Antibody variants against a topoisomerase C-terminal repeat-containing protein

The target is a topoisomerase C-terminal repeat-containing protein from Bacilli, or possibly one domain of it.

Target sequence: MGSCPLCGQAVVDRKKFYGCQGYQTGCKFTLPKTLLGKKLSSAVVKKLLSGKESGLLKGFVSKKGKRFDARLRLENGSIAFTFPEGAAKREKT

Starting antibody Fv, with heavy (H:) and light (L:) chains each numbered sequentially: VH: QVQLVQSGAEVQKPGASVKVSCKASGYTFTDYAINWVRQATGQGLEWMGWMNPKLGTTGYAQKFQGRVTLTRNTSISTAYMELTSLRSEDTAVYYCATDILDMDEPFRGFQYWGQGTLVTVSS VL: DIQLTQSPSSLSASVGDSVTITCRASQWIRNGLAWYQQRPGKVPEVLIYAASFLASGVPSRFSGSGSGTDFTLTISSLQPEDVATYYCQKYYGNTTTFGQGTRLEIK

All structures and binding outcomes here are computational predictions, not experimental observations.

1. The first candidate makes the change L:N94S in CDR-L3 and ranks far worse than the starting design, which remains the template, meaning the best design so far. L:Asn94 only grazes the target's Leu6, Gly26 and Cys27, yet with serine the complex cannot be modelled reliably. Such faint contacts do not explain so large a drop.

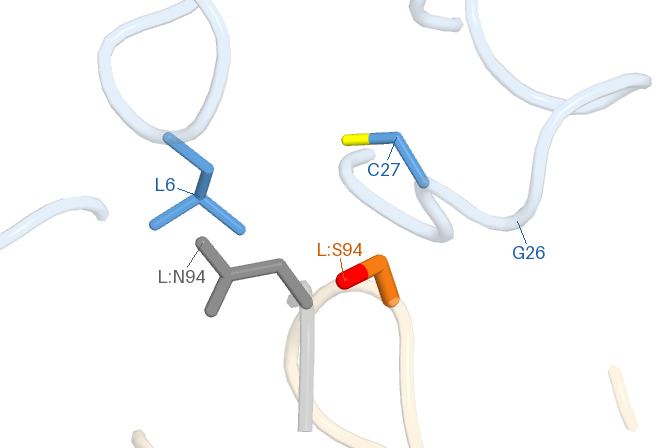
L:N94S beside target Leu6, Gly26 and Cys27, with the old side chain in gray, the new one in orange and target residues in blue. These views use one predicted model apiece and draw its polar contacts as dashes; the text follows the consensus of the predictions, so the two can differ.

2. L:W28G, in CDR-L1, is predicted to be highly damaging. L:Trp28 lies against the target's Leu31, Pro32, Ser78 and Ile79, and its backbone hydrogen-bonds to Ser78. The candidate has no dependable bound structure. Glycine has no side chain to cover this largely nonpolar patch, which is the likely cause.

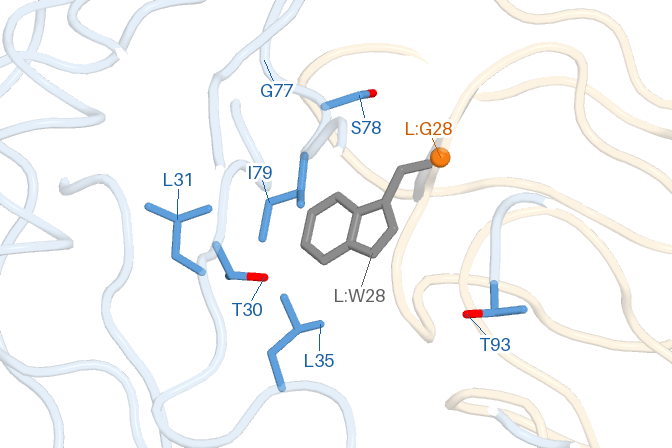
L:W28G overlaid on the template's pose, near target Leu31, Leu35, Ser78 and Ile79.

3. With H:D104Y in CDR-H3, the antibody is expected to be a much weaker binder. H:Asp104 forms a salt bridge with the target's Arg14, a pairing that a bulky, neutral tyrosine cannot make. Losing the charge probably matters, although the candidate's placement is too uncertain to show what the ring does.

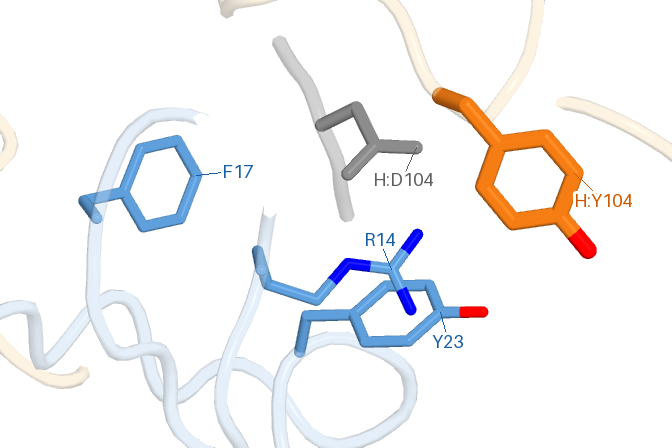
H:D104Y laid onto the template's pose, with target Arg14, Phe17 and Tyr23.

4. The change L:N94T ranks far worse than the template. Threonine replaces the asparagine at the edge of the target's Leu6, Gly26 and Cys27, and no trustworthy complex emerges. Like serine, it is polar and has a shorter reach than asparagine, so small hydroxyl side chains may suit this spot poorly.

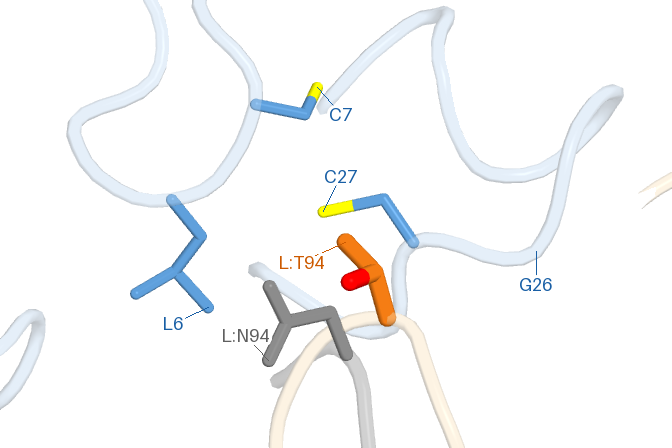
L:N94T with target Leu6, Cys7, Gly26 and Cys27.

5. In CDR-H2, H:N52S is predicted to weaken binding sharply. H:Asn52 hydrogen-bonds to the backbone of the target's Gln24, whereas the serine candidate cannot be positioned with confidence. Serine can form hydrogen bonds too, but these depend closely on distance and angle, and it may be too short here.

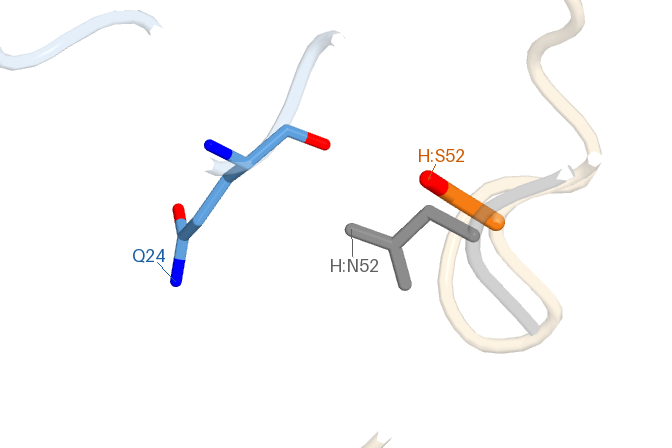
H:N52S superimposed on the template's pose, next to target Gln24.

6. The modelled interface deteriorates with L:R30D in CDR-L1. L:Arg30 rests against the target's Phe17 and Thr30 and hydrogen-bonds to the latter, while aspartate makes no lasting contact. The effect extends to the heavy chain: H:Met103 loses target Gln21, and H:Pro106 loses its packing with target Phe17 and its backbone hydrogen bond to target Lys28. A new contact between H:Asp104 and target Lys15 apparently does not compensate.

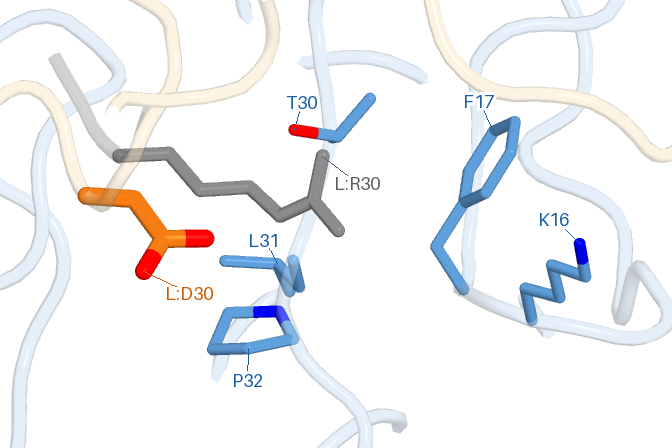
L:R30D among target Lys16, Phe17, Thr30, Leu31 and Pro32.

7. L:R30K, at the same position, is predicted to be severely damaging. Lysine keeps the positive charge but lacks arginine's flat guanidinium group, which may help it sit against the target's Phe17 and Thr30. No reliable binding arrangement is found. Charge alone seems insufficient, and the contacts do not explain why lysine fares worse than aspartate.

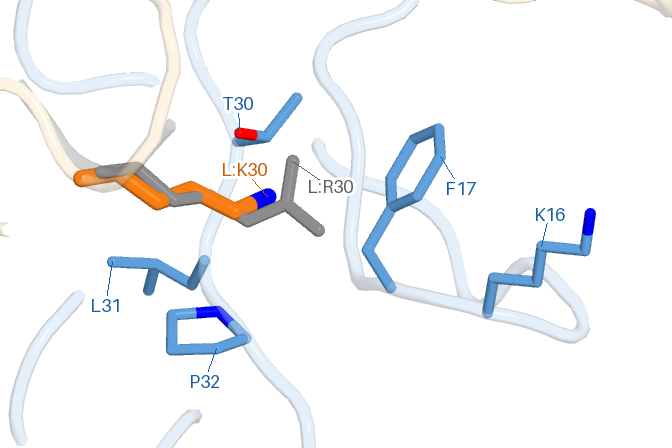
L:R30K overlaid on the template's pose, with target Lys16, Phe17, Thr30 and Pro32.

8. A candidate carrying H:L101F in CDR-H3 ranks far worse. H:Leu101 makes only glancing contact with the target's Tyr23 and Gln24, and phenylalanine leaves the bound structure uncertain. The larger ring might disturb the loop's shape, but the contacts offer no clear explanation.

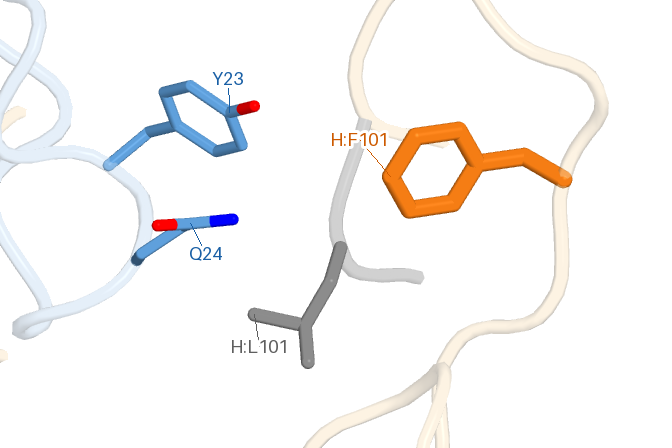
H:L101F laid onto the template's pose, beside target Tyr23 and Gln24.

9. L:R30Y is predicted to strengthen binding, and this candidate becomes the template. Tyrosine gives up arginine's contact with target Phe17 and its hydrogen bond to target Thr30, but still lies against Thr30 and now also meets target Pro32. Elsewhere, H:Phe107 gains contact with target Thr30, while L:Asp70 loses its backbone hydrogen bond to target Lys63. Aromatic rings often stack well on proline. Taken with the aspartate and lysine results, this suggests that a broad, flat surface matters more here than charge.

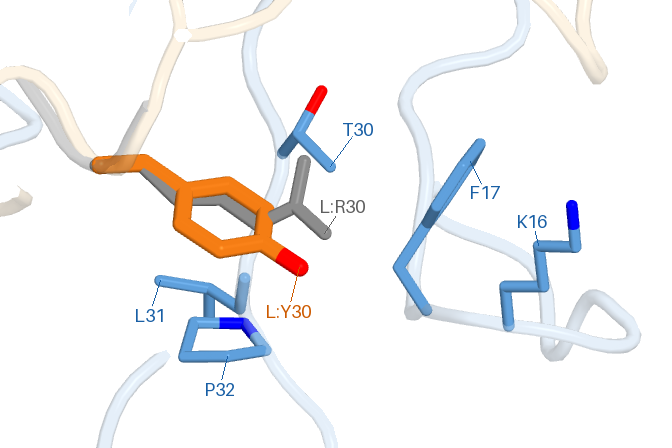
L:R30Y among target Lys16, Phe17, Thr30, Leu31 and Pro32.

10. Adding L:W28H to the new template is expected to give a much weaker binder. Histidine is aromatic, but smaller and more polar than the tryptophan covering the target's Leu31, Pro32, Ser78 and Ile79, and the candidate yields no convincing complex. As with glycine, the probable cost is lost nonpolar surface.

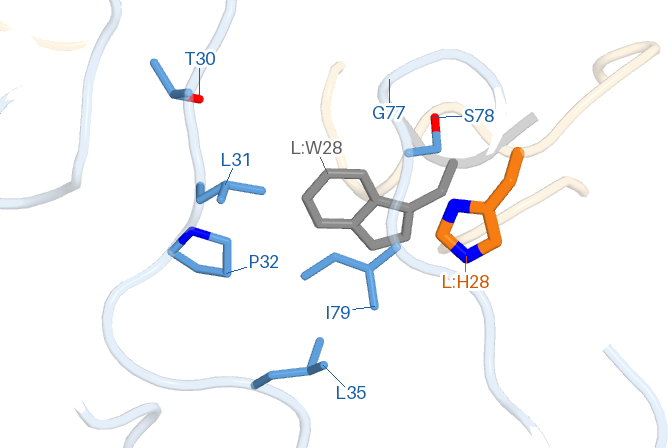
L:W28H with target Leu31, Pro32, Leu35, Ser78 and Ile79.

11. With L:Y92H in CDR-L3, the modelled interface deteriorates greatly. L:Tyr92 presses against the target's Phe29 and Thr30 and hydrogen-bonds to the target backbone at Thr30 and Gly77. Histidine keeps only the bond to Gly77, although L:Tyr30 picks up a contact with target Leu31. Tyrosine seems to fit because it can pack and bridge separate stretches of backbone at once.

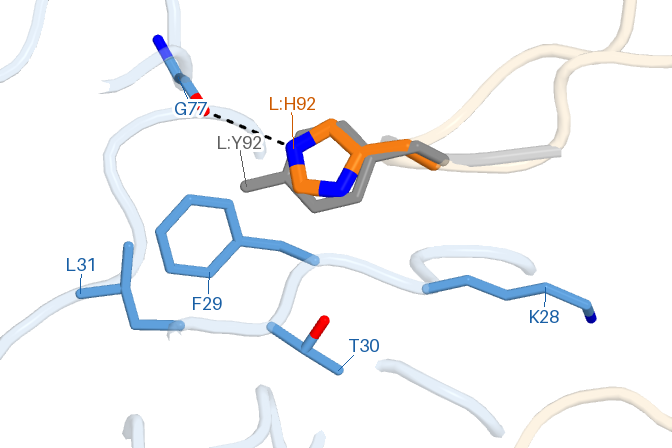
L:Y92H near target Lys28, Phe29, Thr30, Leu31 and Gly77.

12. L:Y91D, also in CDR-L3, is predicted to be advantageous and joins L:R30Y in the template. L:Tyr91 hardly engages the target's Lys28, whereas aspartate forms a salt bridge with it, and H:Pro106 now packs against the same lysine. Target Lys28 already pairs with H:Asp99, so the gain plausibly comes from offering it acidic partners from both chains.

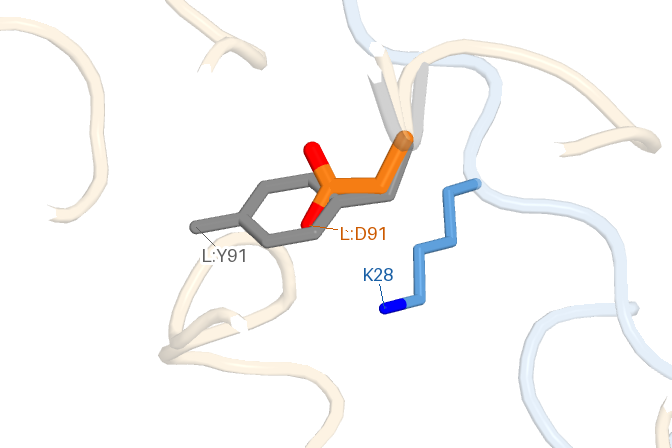
L:Y91D beside target Lys28.

13. L:W28G, now made on the template carrying L:R30Y and L:Y91D, again ranks far worse. This time the complex can be interpreted. Glycine retains the backbone hydrogen bond to target Ser78, but the packing against target Leu31, Pro32, Ser78 and Ile79 disappears, as does that of H:Pro106 against target Lys28. Since the backbone bond survives, the tryptophan's value appears to lie in its side chain.

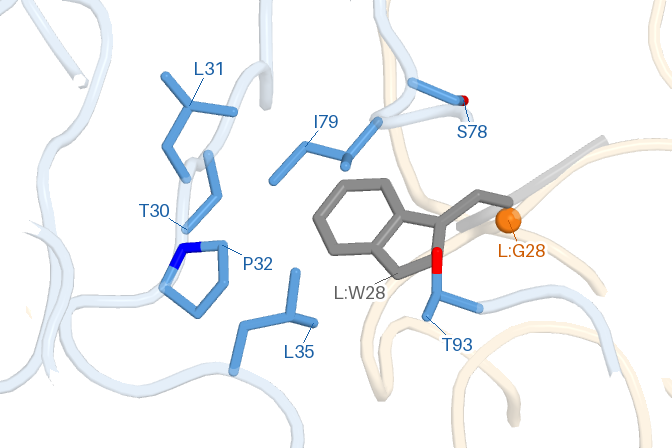
L:W28G with target Thr30, Leu31, Pro32, Ser78 and Ile79.

14. The modelled interface improves with L:N94L, which is carried into the template. Before the change, L:Asn94 rests against the target's Cys27. Leucine keeps that contact and extends to target Leu6, although packing is lost between H:Thr57 and target Thr25 and between H:Pro106 and target Lys28. Leucine resembles asparagine in shape but is nonpolar. Considering serine and threonine as well, this site seems to reward sufficient reach and a hydrophobic tip.

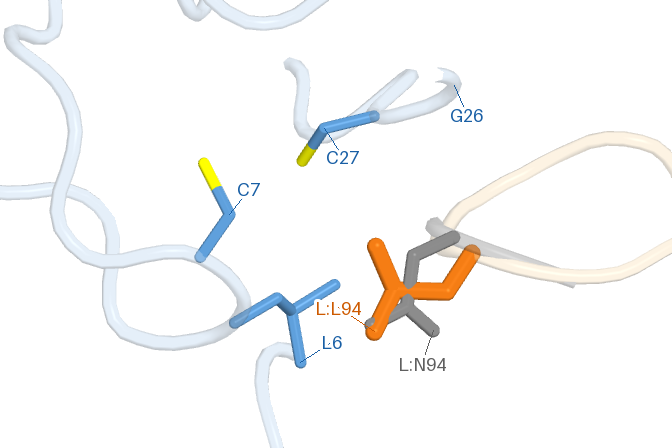
L:N94L near target Leu6, Cys7, Gly26 and Cys27.

15. H:N52Y is predicted to weaken binding greatly, so the template stays as it is. Tyrosine lies against the target's Gln24 and Thr25 but gives up the hydrogen bond to the Gln24 backbone. H:Leu55 also loses target Gln24, and H:Met103 loses target Val12 and Gly19, perhaps because the ring shifts the heavy chain's fit. With both a smaller and a larger replacement faring badly, asparagine's length and bonding geometry appear to matter.

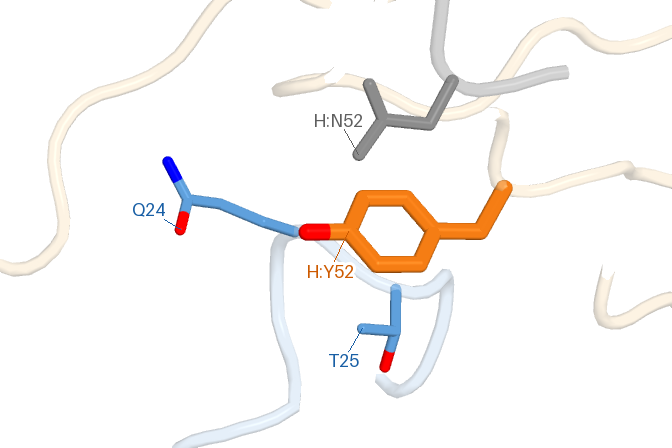
H:N52Y beside target Gln24 and Thr25.

The best design overall is candidate 14, which combines L:R30Y, L:Y91D and L:N94L. It ranks far better than the starting design, and its interface is predicted with confidence.

Final sequence: VH: QVQLVQSGAEVQKPGASVKVSCKASGYTFTDYAINWVRQATGQGLEWMGWMNPKLGTTGYAQKFQGRVTLTRNTSISTAYMELTSLRSEDTAVYYCATDILDMDEPFRGFQYWGQGTLVTVSS VL: DIQLTQSPSSLSASVGDSVTITCRASQWIYNGLAWYQQRPGKVPEVLIYAASFLASGVPSRFSGSGSGTDFTLTISSLQPEDVATYYCQKDYGLTTTFGQGTRLEIK

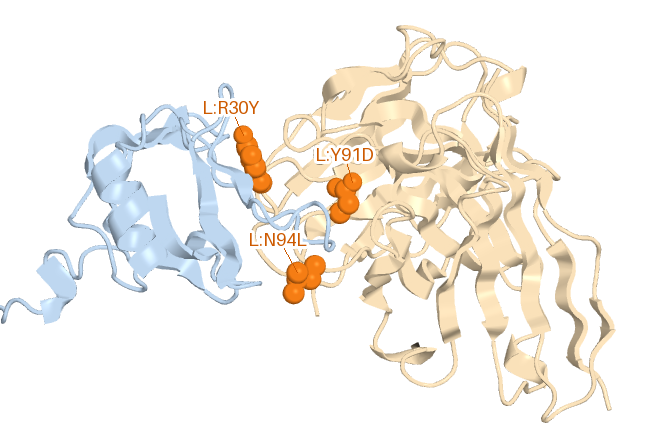
The whole final complex, with the target in pale blue, the binder in pale orange and side chains that differ from the start as orange spheres.

The predictions favor a binder that surrounds the target loop from Gln24 to Pro32. On the light chain, they favor large aromatic side chains: L:Trp28 over target Leu31, Pro32 and Ile79, L:Tyr30 against target Thr30 and Pro32, and L:Tyr92 packing against target Phe29 while bonding to nearby backbone. Nonpolar L:Leu94 suits target Leu6 and Cys27. On the heavy chain, H:Asn52 is the preferred partner for the target's Gln24 backbone.

They also favor acidic residues opposite the target's basic ones, with L:Asp91 and H:Asp99 at Lys28, H:Asp104 at Arg14 and, in the final model, H:Glu105 at Lys16. H:Trp50, H:Leu55, H:Met103, H:Pro106 and H:Phe107 supply further packing, but like H:Asp99 and H:Glu105 they are never varied, so their preferences are untested.

The predictions disfavor shrinking L:Trp28 or L:Tyr92, replacing H:Asp104 with tyrosine, and replacing H:Asn52 with serine or tyrosine. The same goes for aspartate or lysine at L:30, serine or threonine at L:94, and phenylalanine at H:101. Even where a residue makes little contact, a seemingly conservative change can carry a large predicted cost.